A loop cysteine flanked by two arginines marks this site on a thioredoxin family protein from a Chloroflexota bacterium. The binder is a helical miniprotein of 90 residues. All structures and binding effects here are model predictions, and experiments might show otherwise.

Target: MRVELLWSAGCPHAREARALVDEVARALRLSPRVAEIAVEDEAAGRRLCFPGSPTIRVDGVDVEPGWEPCSDCTPRCRVYSTPAGLSGLPERGWVERALRSAAP

Starting binder: QKKLIKLIKEFFKAIGYDISENEEKAEIIYKWLKKNEKELIKKYGSYRIKKPKTEEQKFFNLLNPFLSYAYRRYKGLSWEEIIEELKKEQ

A model of the two together, with the target as the first chain:
């Protein structure tokens, strides 16, 4: 399986997002191929359909439940609405479900 | 409204700009968003929650386009500097 971590400079949590992916993959005994992709301008944001930093995709699918393609894909920060409140990172459980679903 | 001010504080803390102890900054952002709500919706729409049912959900839908607006309008400025610019517009 392939995991993409999209991030922008000036926004926090890229390292934490990578650590989250690594921690969940280790717990599931998976070895995903992880690509870290810097989104540096609006053109890159549009090409990558980037909804903000950080974004985690598993086999091209965003880990946020019910996520839909953004219409405004600027390289800026992303805020997730989680059951525990607003967060700069996706829920661990979302990453876990995505990795489990993509596992062979 | 105190719930929306709290939401603003949570939102900015999530992106690394902690204003939870600064009521004035949160109020500056709140007033600016209320003043510019229609123009933000017109230009960007409400994209995160398609059918918002609560005031908090509607307000969250403004904060996302606000980040895009700020990126384009105030590129290169810190959040501290951006808030000063918002204050001048009031």
């Amino acid at each position: 399986m392939r995991v993409e971590l999209l991030w922008s400079a000036g926004c926090p949590h890229a390292r934490e997002a990578r650590a989250l992916v690594d921690e969940v993959a280790r717990a599931l005994r998976l070895s995903p191929r992880v690509a870290e992709i810097a989104v540096e301008d609006e053109a890159a944001g549009r090409r990558l359909c980037f909804p903000g930093s950080p974004t985690i995709r598993v086999d091209g699918v965003d880990v946020e439940p019910g996520w839909e393609p953004c219409s405004d894909c600027t390289p800026r920060c992303r805020v997730y609405s989680t059951p525990a409140g607003l967060s700069g990172l996706p829920e661990r459980g979302w990453v876990e479900r995505a990795l489990r679903s993509a596992a062979p | 409204q105190k719930k929306l001010i709290k939401l603003i504080k949570e939102f900015f803390k999530a992106i690394g700009y902690d204003i939870s102890e600064n009521e004035e900054k949160a109020e500056i952002i709140y007033k600016w968003l209320k003043k510019n709500e229609k123009e933000l919706i017109k230009k960007y729409g409400s994209y995160r929650i398609k059918k918002p049912k609560t005031e908090e959900q509607k307000f969250f839908n403004l904060l996302n386009p606000f980040l895009s607006y700020a990126y384009r309008r105030y590129k290169g400025l810190s959040w501290e500097e951006i808030i000063e610019e918002l204050k001048k517009e009031q």

Each mutant is made from the best design so far and compared with it. Mutations are always in the binder.

Problem: What happens when Ile15, in helix 1, changes to Asn?

Solution: Predicted affinity falls. Ile15 rests against target Cys77, whereas Asn touches target Val79 instead. A polar amide is probably a poorer partner for the cysteine than a hydrocarbon side chain. Ile15 stays.

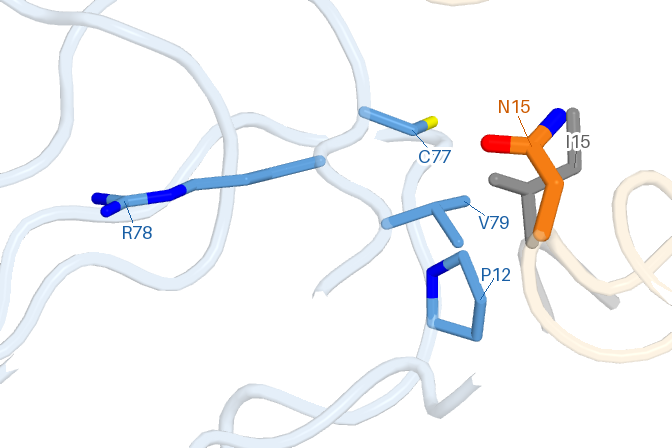
Ile15 to Asn near target Cys77 and Val79, with the old side chain gray, the new one orange and target residues blue. Throughout, dashed lines are the polar contacts of just the one model drawn; the text counts only contacts that most of the models share.

Problem: How does Arg72 to Lys, in helix 3, affect binding?

Solution: Predicted affinity is higher, and Lys72 is carried forward. Arginine forms salt bridges with target Glu42 and Asp72. Lysine gives up Asp72 but keeps the bridge to Glu42 and also lies against it, which may be a snugger fit. Elsewhere, binder Glu10 gains a hydrogen bond to the backbone of target Leu86.

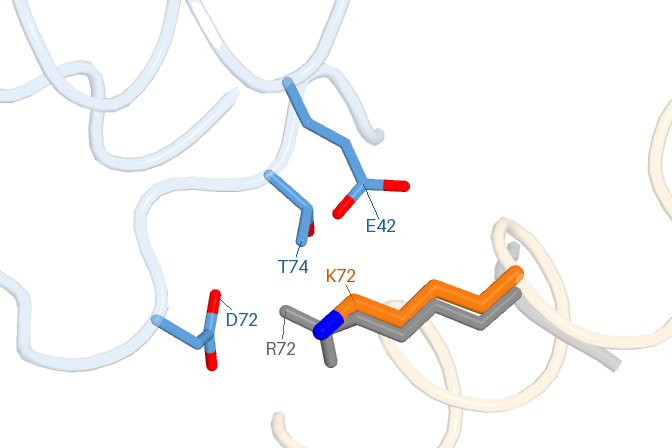
Arg72 to Lys beside target Glu42, Asp72 and Thr74.

Problem: What does Tyr71 to Leu do in helix 3?

Solution: The mutant is predicted to bind far worse. The tyrosine lies against target Glu42 and Pro75, while leucine makes no lasting contact. Aromatic rings stack well on proline, and leucine probably lacks the reach and flat face needed. Tyr71 stays.

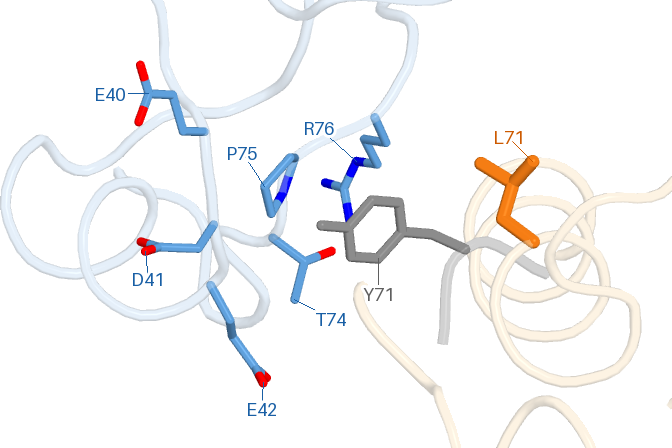
Tyr71 to Leu beside target Glu42 and Pro75.

Problem: What follows from Arg48 to Lys, in a binder loop?

Solution: Predicted affinity is lower, so Arg48 stays. Arginine sits near the like charges of target Arg76 and Arg78, while lysine forms a salt bridge with target Glu64. That looks favorable and does not explain the result, though binder Phe60 also loses touch with target Val79.

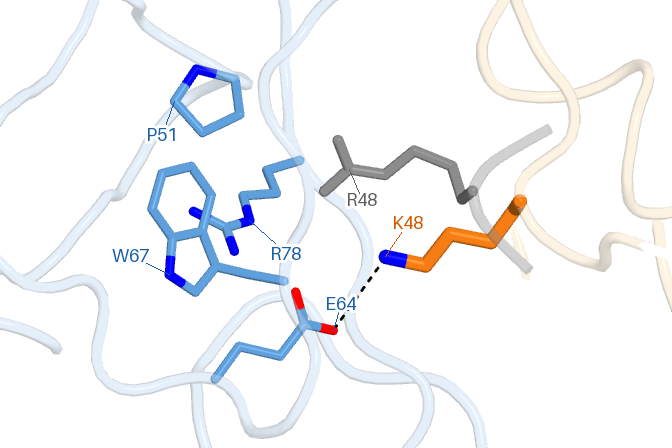
Arg48 to Lys near target Glu64 and Arg78.

Problem: What is the effect of Glu27 to Lys, in helix 2?

Solution: Predicted affinity is about the same. Neither side chain makes steady contact with the target, which may be why the charge reversal matters so little. It is not kept.

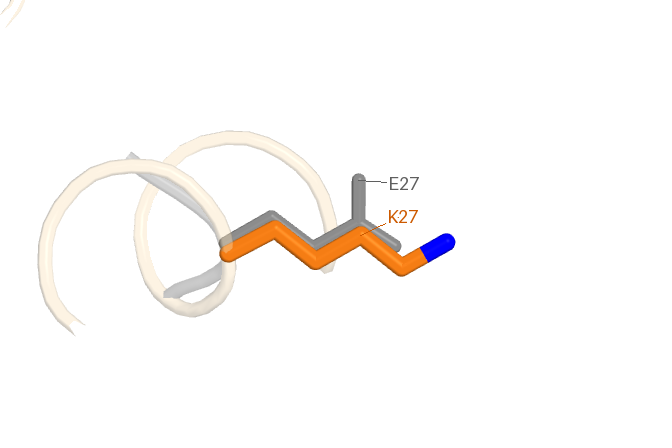
Glu27 to Lys, with no target residue close enough to draw.

Problem: How do Leu7 to Phe and Glu10 to Tyr in helix 1 combine with Phe60 to Tyr and Tyr71 to Asn in helix 3?

Solution: Predicted affinity falls steeply, and the set is dropped. The original residues at 7, 10 and 60 gather around target Leu86, while Tyr71 covers target Pro75. The mutant cannot be placed reliably, so its contacts are unknown and no single mutation can be blamed.

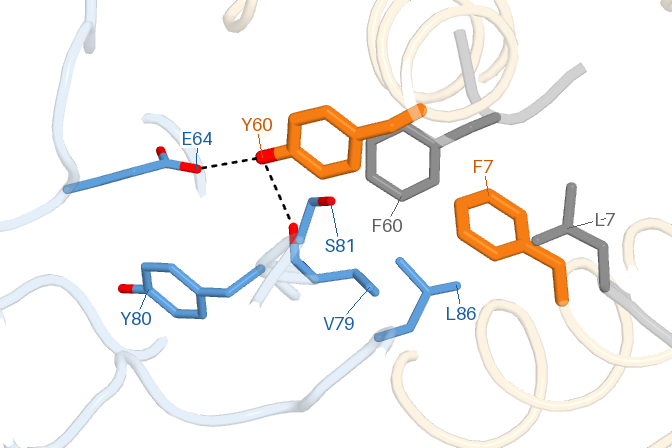
Phe60 to Tyr and Leu7 to Phe near target Val79, Ser81 and Leu86.

Problem: What about Leu7 to Glu, Phe11 to Tyr and Ala14 to Gly in helix 1, with Tyr71 to His?

Solution: This mutant is predicted to bind much worse and is discarded. Its position on the target is uncertain. The original helix 1 residues cover target Val79, Leu86 and Ser87. Added polarity, helix-loosening glycine and a smaller ring at 71 could each contribute.

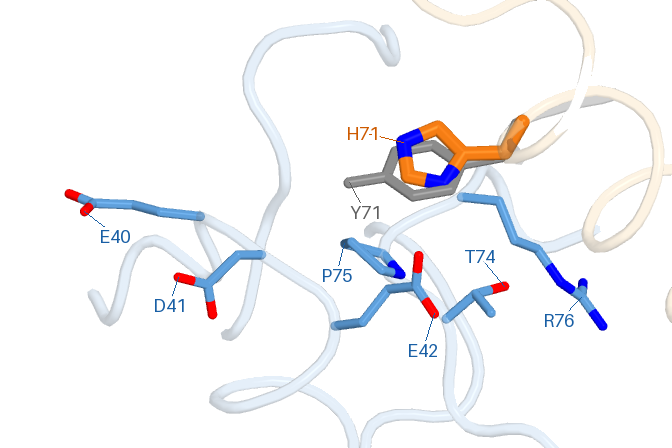
Tyr71 to His near target Glu42 and Pro75, with the mutant laid onto the earlier design's pose.

Problem: How does Leu67 to Phe, in helix 3, fare?

Solution: It is predicted to destabilize the complex greatly. Leucine lies against target Arg76, whereas the ring meets target Cys77. Binder Ser68 loses its hydrogen bond to Arg76, and binder Phe11 leaves target Leu86, suggesting that the extra bulk unseats the binder. Leu67 stays.

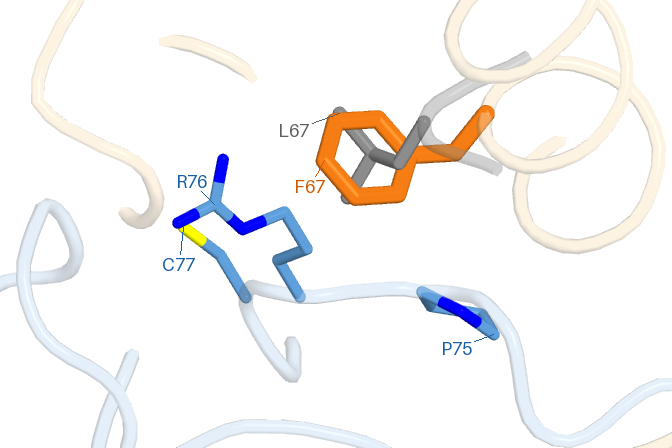
Leu67 to Phe beside target Arg76 and Cys77.

Problem: What results from Glu27 to Lys and Arg48 to Lys, together with Phe59 to Met and Phe60 to Leu in helix 3?

Solution: Predicted affinity rises, and all four are carried forward. Lys48 pairs with target Glu64, though it remains near target Arg78. Leu60 keeps the phenylalanine's contact with target Leu86 but gives up Val79 and Ser81, and binder Ser68 settles against target Thr74. Positions 27 and 59 make no steady contact before or after.

Alone, Lys27 was neutral and Lys48 unfavorable. The gain may therefore come from position 59, position 60 or the combination.

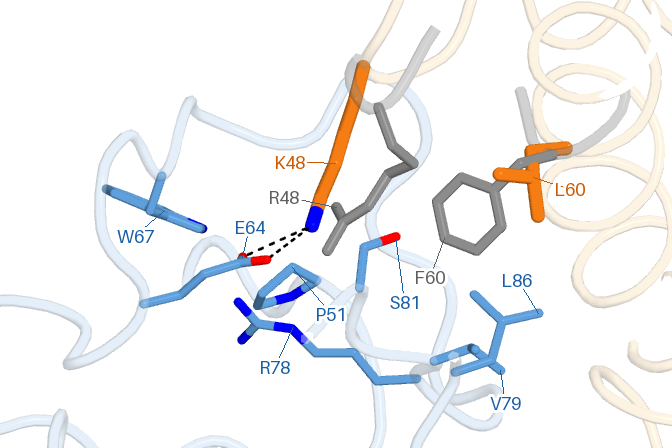
Arg48 to Lys and Phe60 to Leu near target Glu64, Arg78, Val79 and Leu86.

Problem: What happens with Glu10 to Asn, Ala14 to Val, Lys48 to Arg and Leu67 to Phe?

Solution: Predicted affinity is far lower, and none is kept. Asn10 lacks the hydrogen bond to target Leu86. Val14 touches Leu86 but loses alanine's backbone hydrogen bond to target His13. Arg48 gives up target Glu64, and Phe67 leaves target Arg76. Phe67 is a plausible culprit given its effect alone, but the others may contribute.

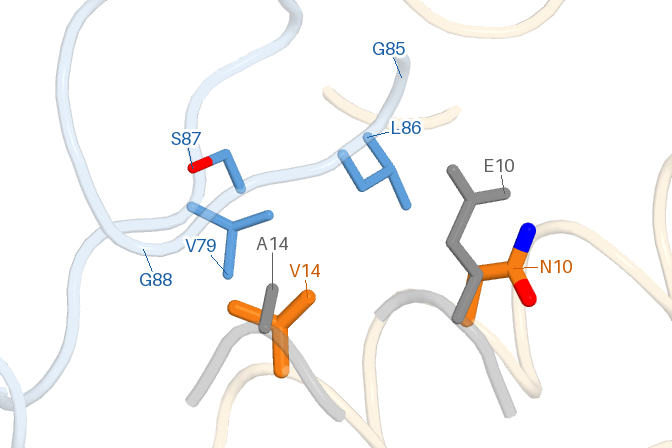
Ala14 to Val and Glu10 to Asn near target Val79, Leu86 and Ser87.

Problem: How does the binder respond to Phe11 to Lys, loop mutations Tyr47 to Asp and Lys48 to Arg, and Asn64 to Val in helix 3?

Solution: It is predicted to bind far worse, so the set is dropped. No dependable arrangement emerges. Lys11 brings charge to a position facing target Val79 and Leu86, and valine cannot replace Asn64's side-chain hydrogen bonding to target Arg76. Tyr47 only grazed the target, while Lys48 paired with target Glu64. These effects cannot be separated.

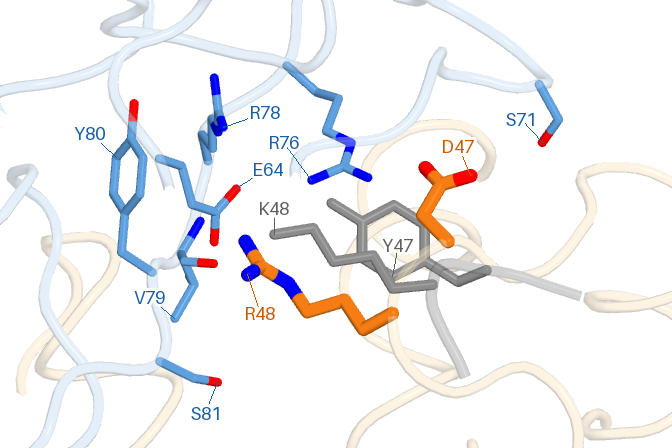
Lys48 to Arg and Tyr47 to Asp near target Glu64, Arg76 and Arg78, with the mutant laid onto the earlier design's pose.

Problem: What does Phe11 to Gln do by itself?

Solution: Predicted affinity falls sharply, and the mutant's placement is uncertain. The phenylalanine spans target Val79 and Leu86, a greasy patch that a polar amide probably covers poorly. Phe11 stays.

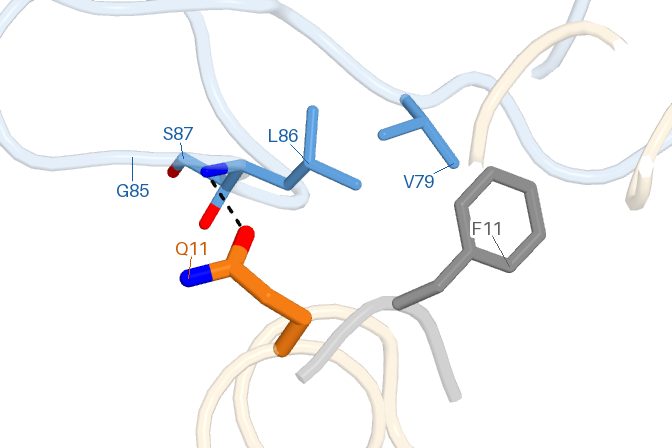
Phe11 to Gln near target Val79 and Leu86.

Problem: What comes of Phe11 to Leu, Lys48 to Arg, Asn64 to Arg and Tyr71 to His?

Solution: Together they are predicted to destabilize the complex severely and are discarded. Leu11 reaches target Val79 but not Leu86, and Arg48 loses target Glu64. Arg64 trades target Arg76 for a hydrogen bond to the Val79 backbone. His71 leaves target Glu42, touching Thr74 and Pro75 and bonding to the latter's backbone. The new bonds apparently do not offset the losses.

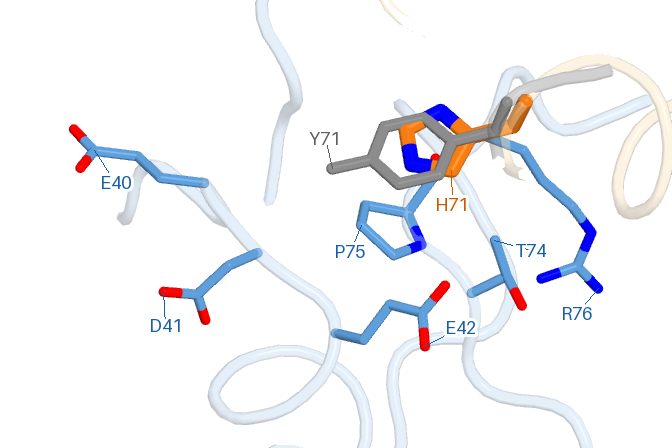
Tyr71 to His beside target Glu42, Thr74 and Pro75.

Problem: How does Trp32 to Phe, in helix 2, affect binding?

Solution: Predicted affinity hardly moves. Neither ring engages the target steadily, and the binder seems to tolerate the smaller one. Trp32 stays.

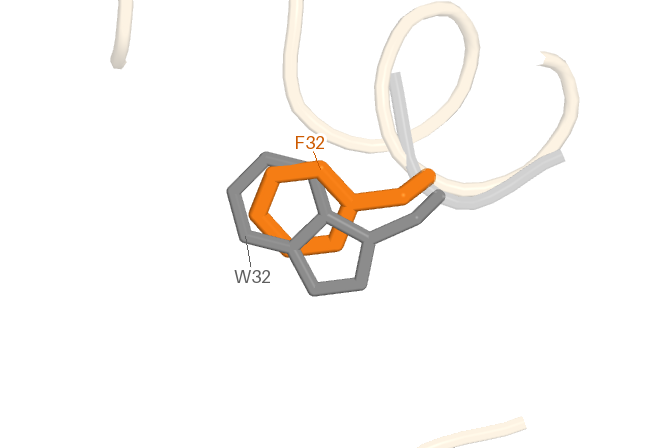
Trp32 to Phe, with no target residue close enough to draw.

Problem: What is the effect of Ser68 to Lys, in helix 3?

Solution: Predicted affinity is much lower. Serine hydrogen-bonds to target Asp72, Thr74 and Arg76, while the mutant has no reliable placement. Lysine might seem a partner for Asp72, but it is probably too long for this space and brings positive charge near Arg76. Ser68 stays.

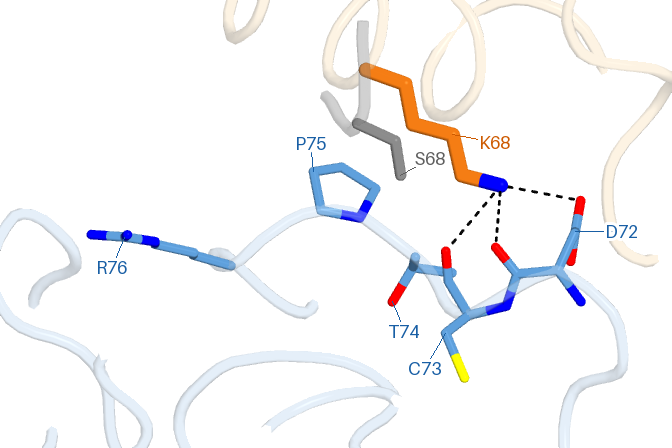
Ser68 to Lys among target Asp72, Thr74 and Arg76.

Problem: How do Ala14 to Val, Ile15 to Val, Leu67 to Phe and Tyr71 to His fare together?

Solution: The mutant is predicted to bind far worse and is not kept. Val14 adds contact with target Leu86, and Val15 still meets target Cys77. However, Phe67 leaves target Arg76, and His71 makes no lasting contact. As in the other Phe67 mutants, binder Phe11 loses Leu86, hinting at the same crowding without clearing the other mutations.

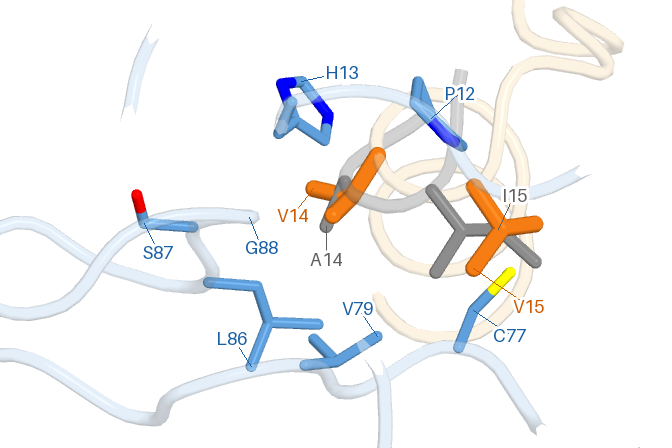
Ala14 to Val and Ile15 to Val near target His13, Cys77, Val79 and Leu86.

Problem: What does Ile82 to Val do in helix 4?

Solution: Predicted affinity is essentially unchanged. Neither residue has steady contact with the target. Binder Ser68 rests less closely on target Thr74, with little apparent cost. Ile82 stays.

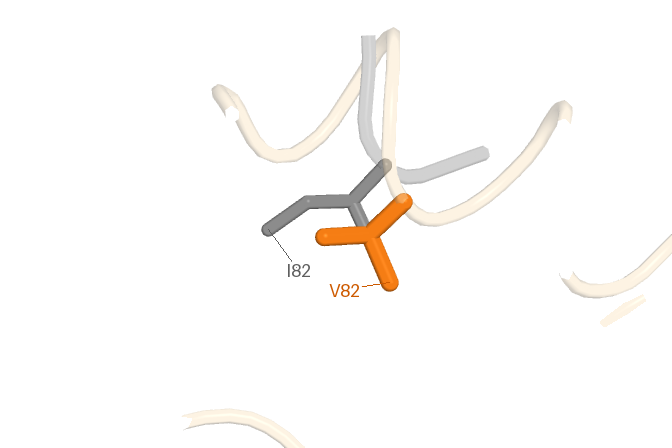
Ile82 to Val, with no target residue close enough to draw.

The best design overall carries Glu27 to Lys, Arg48 to Lys, Phe59 to Met, Phe60 to Leu and Arg72 to Lys. It is predicted to bind better than the start, with a confidently modelled interface.

Final binder: QKKLIKLIKEFFKAIGYDISENEEKAKIIYKWLKKNEKELIKKYGSYKIKKPKTEEQKMLNLLNPFLSYAYKRYKGLSWEEIIEELKKEQ

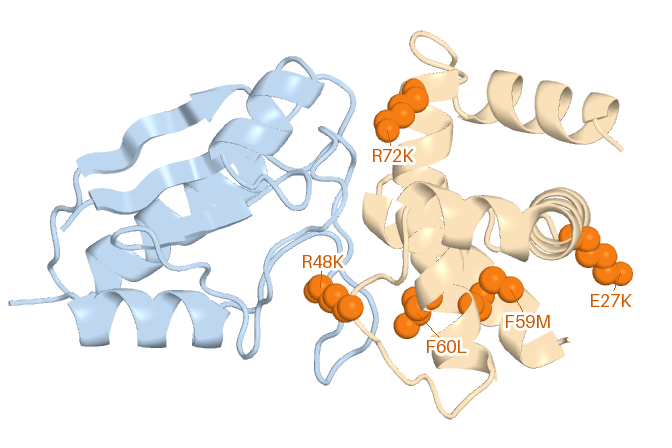
The final complex, with the target pale blue, the binder pale orange and side chains that differ from the start as orange spheres.

The predictions favor a binder that covers two neighboring surfaces. Target Cys77, Val79 and Leu86 suit nonpolar side chains, notably Phe11 and Ile15, accompanied by Leu7, Ala14 and Leu60. The target loop from Asp72 to Arg76, with nearby Glu42, suits a closely fitted helix 3: Asn64 and small Ser68 for hydrogen bonds, Leu67 against Arg76, a tyrosine ring at 71 over Pro75, and lysine at 72 pairing with Glu42. Lys48 reaches target Glu64 but is favored only alongside other mutations.

The predictions argue against polar amides at binder positions 11 and 15, extra bulk at 67, a long charged side chain at 68, and giving up the tyrosine at 71. The single mutations away from the interface, at 27, 32 and 82, make little predicted difference.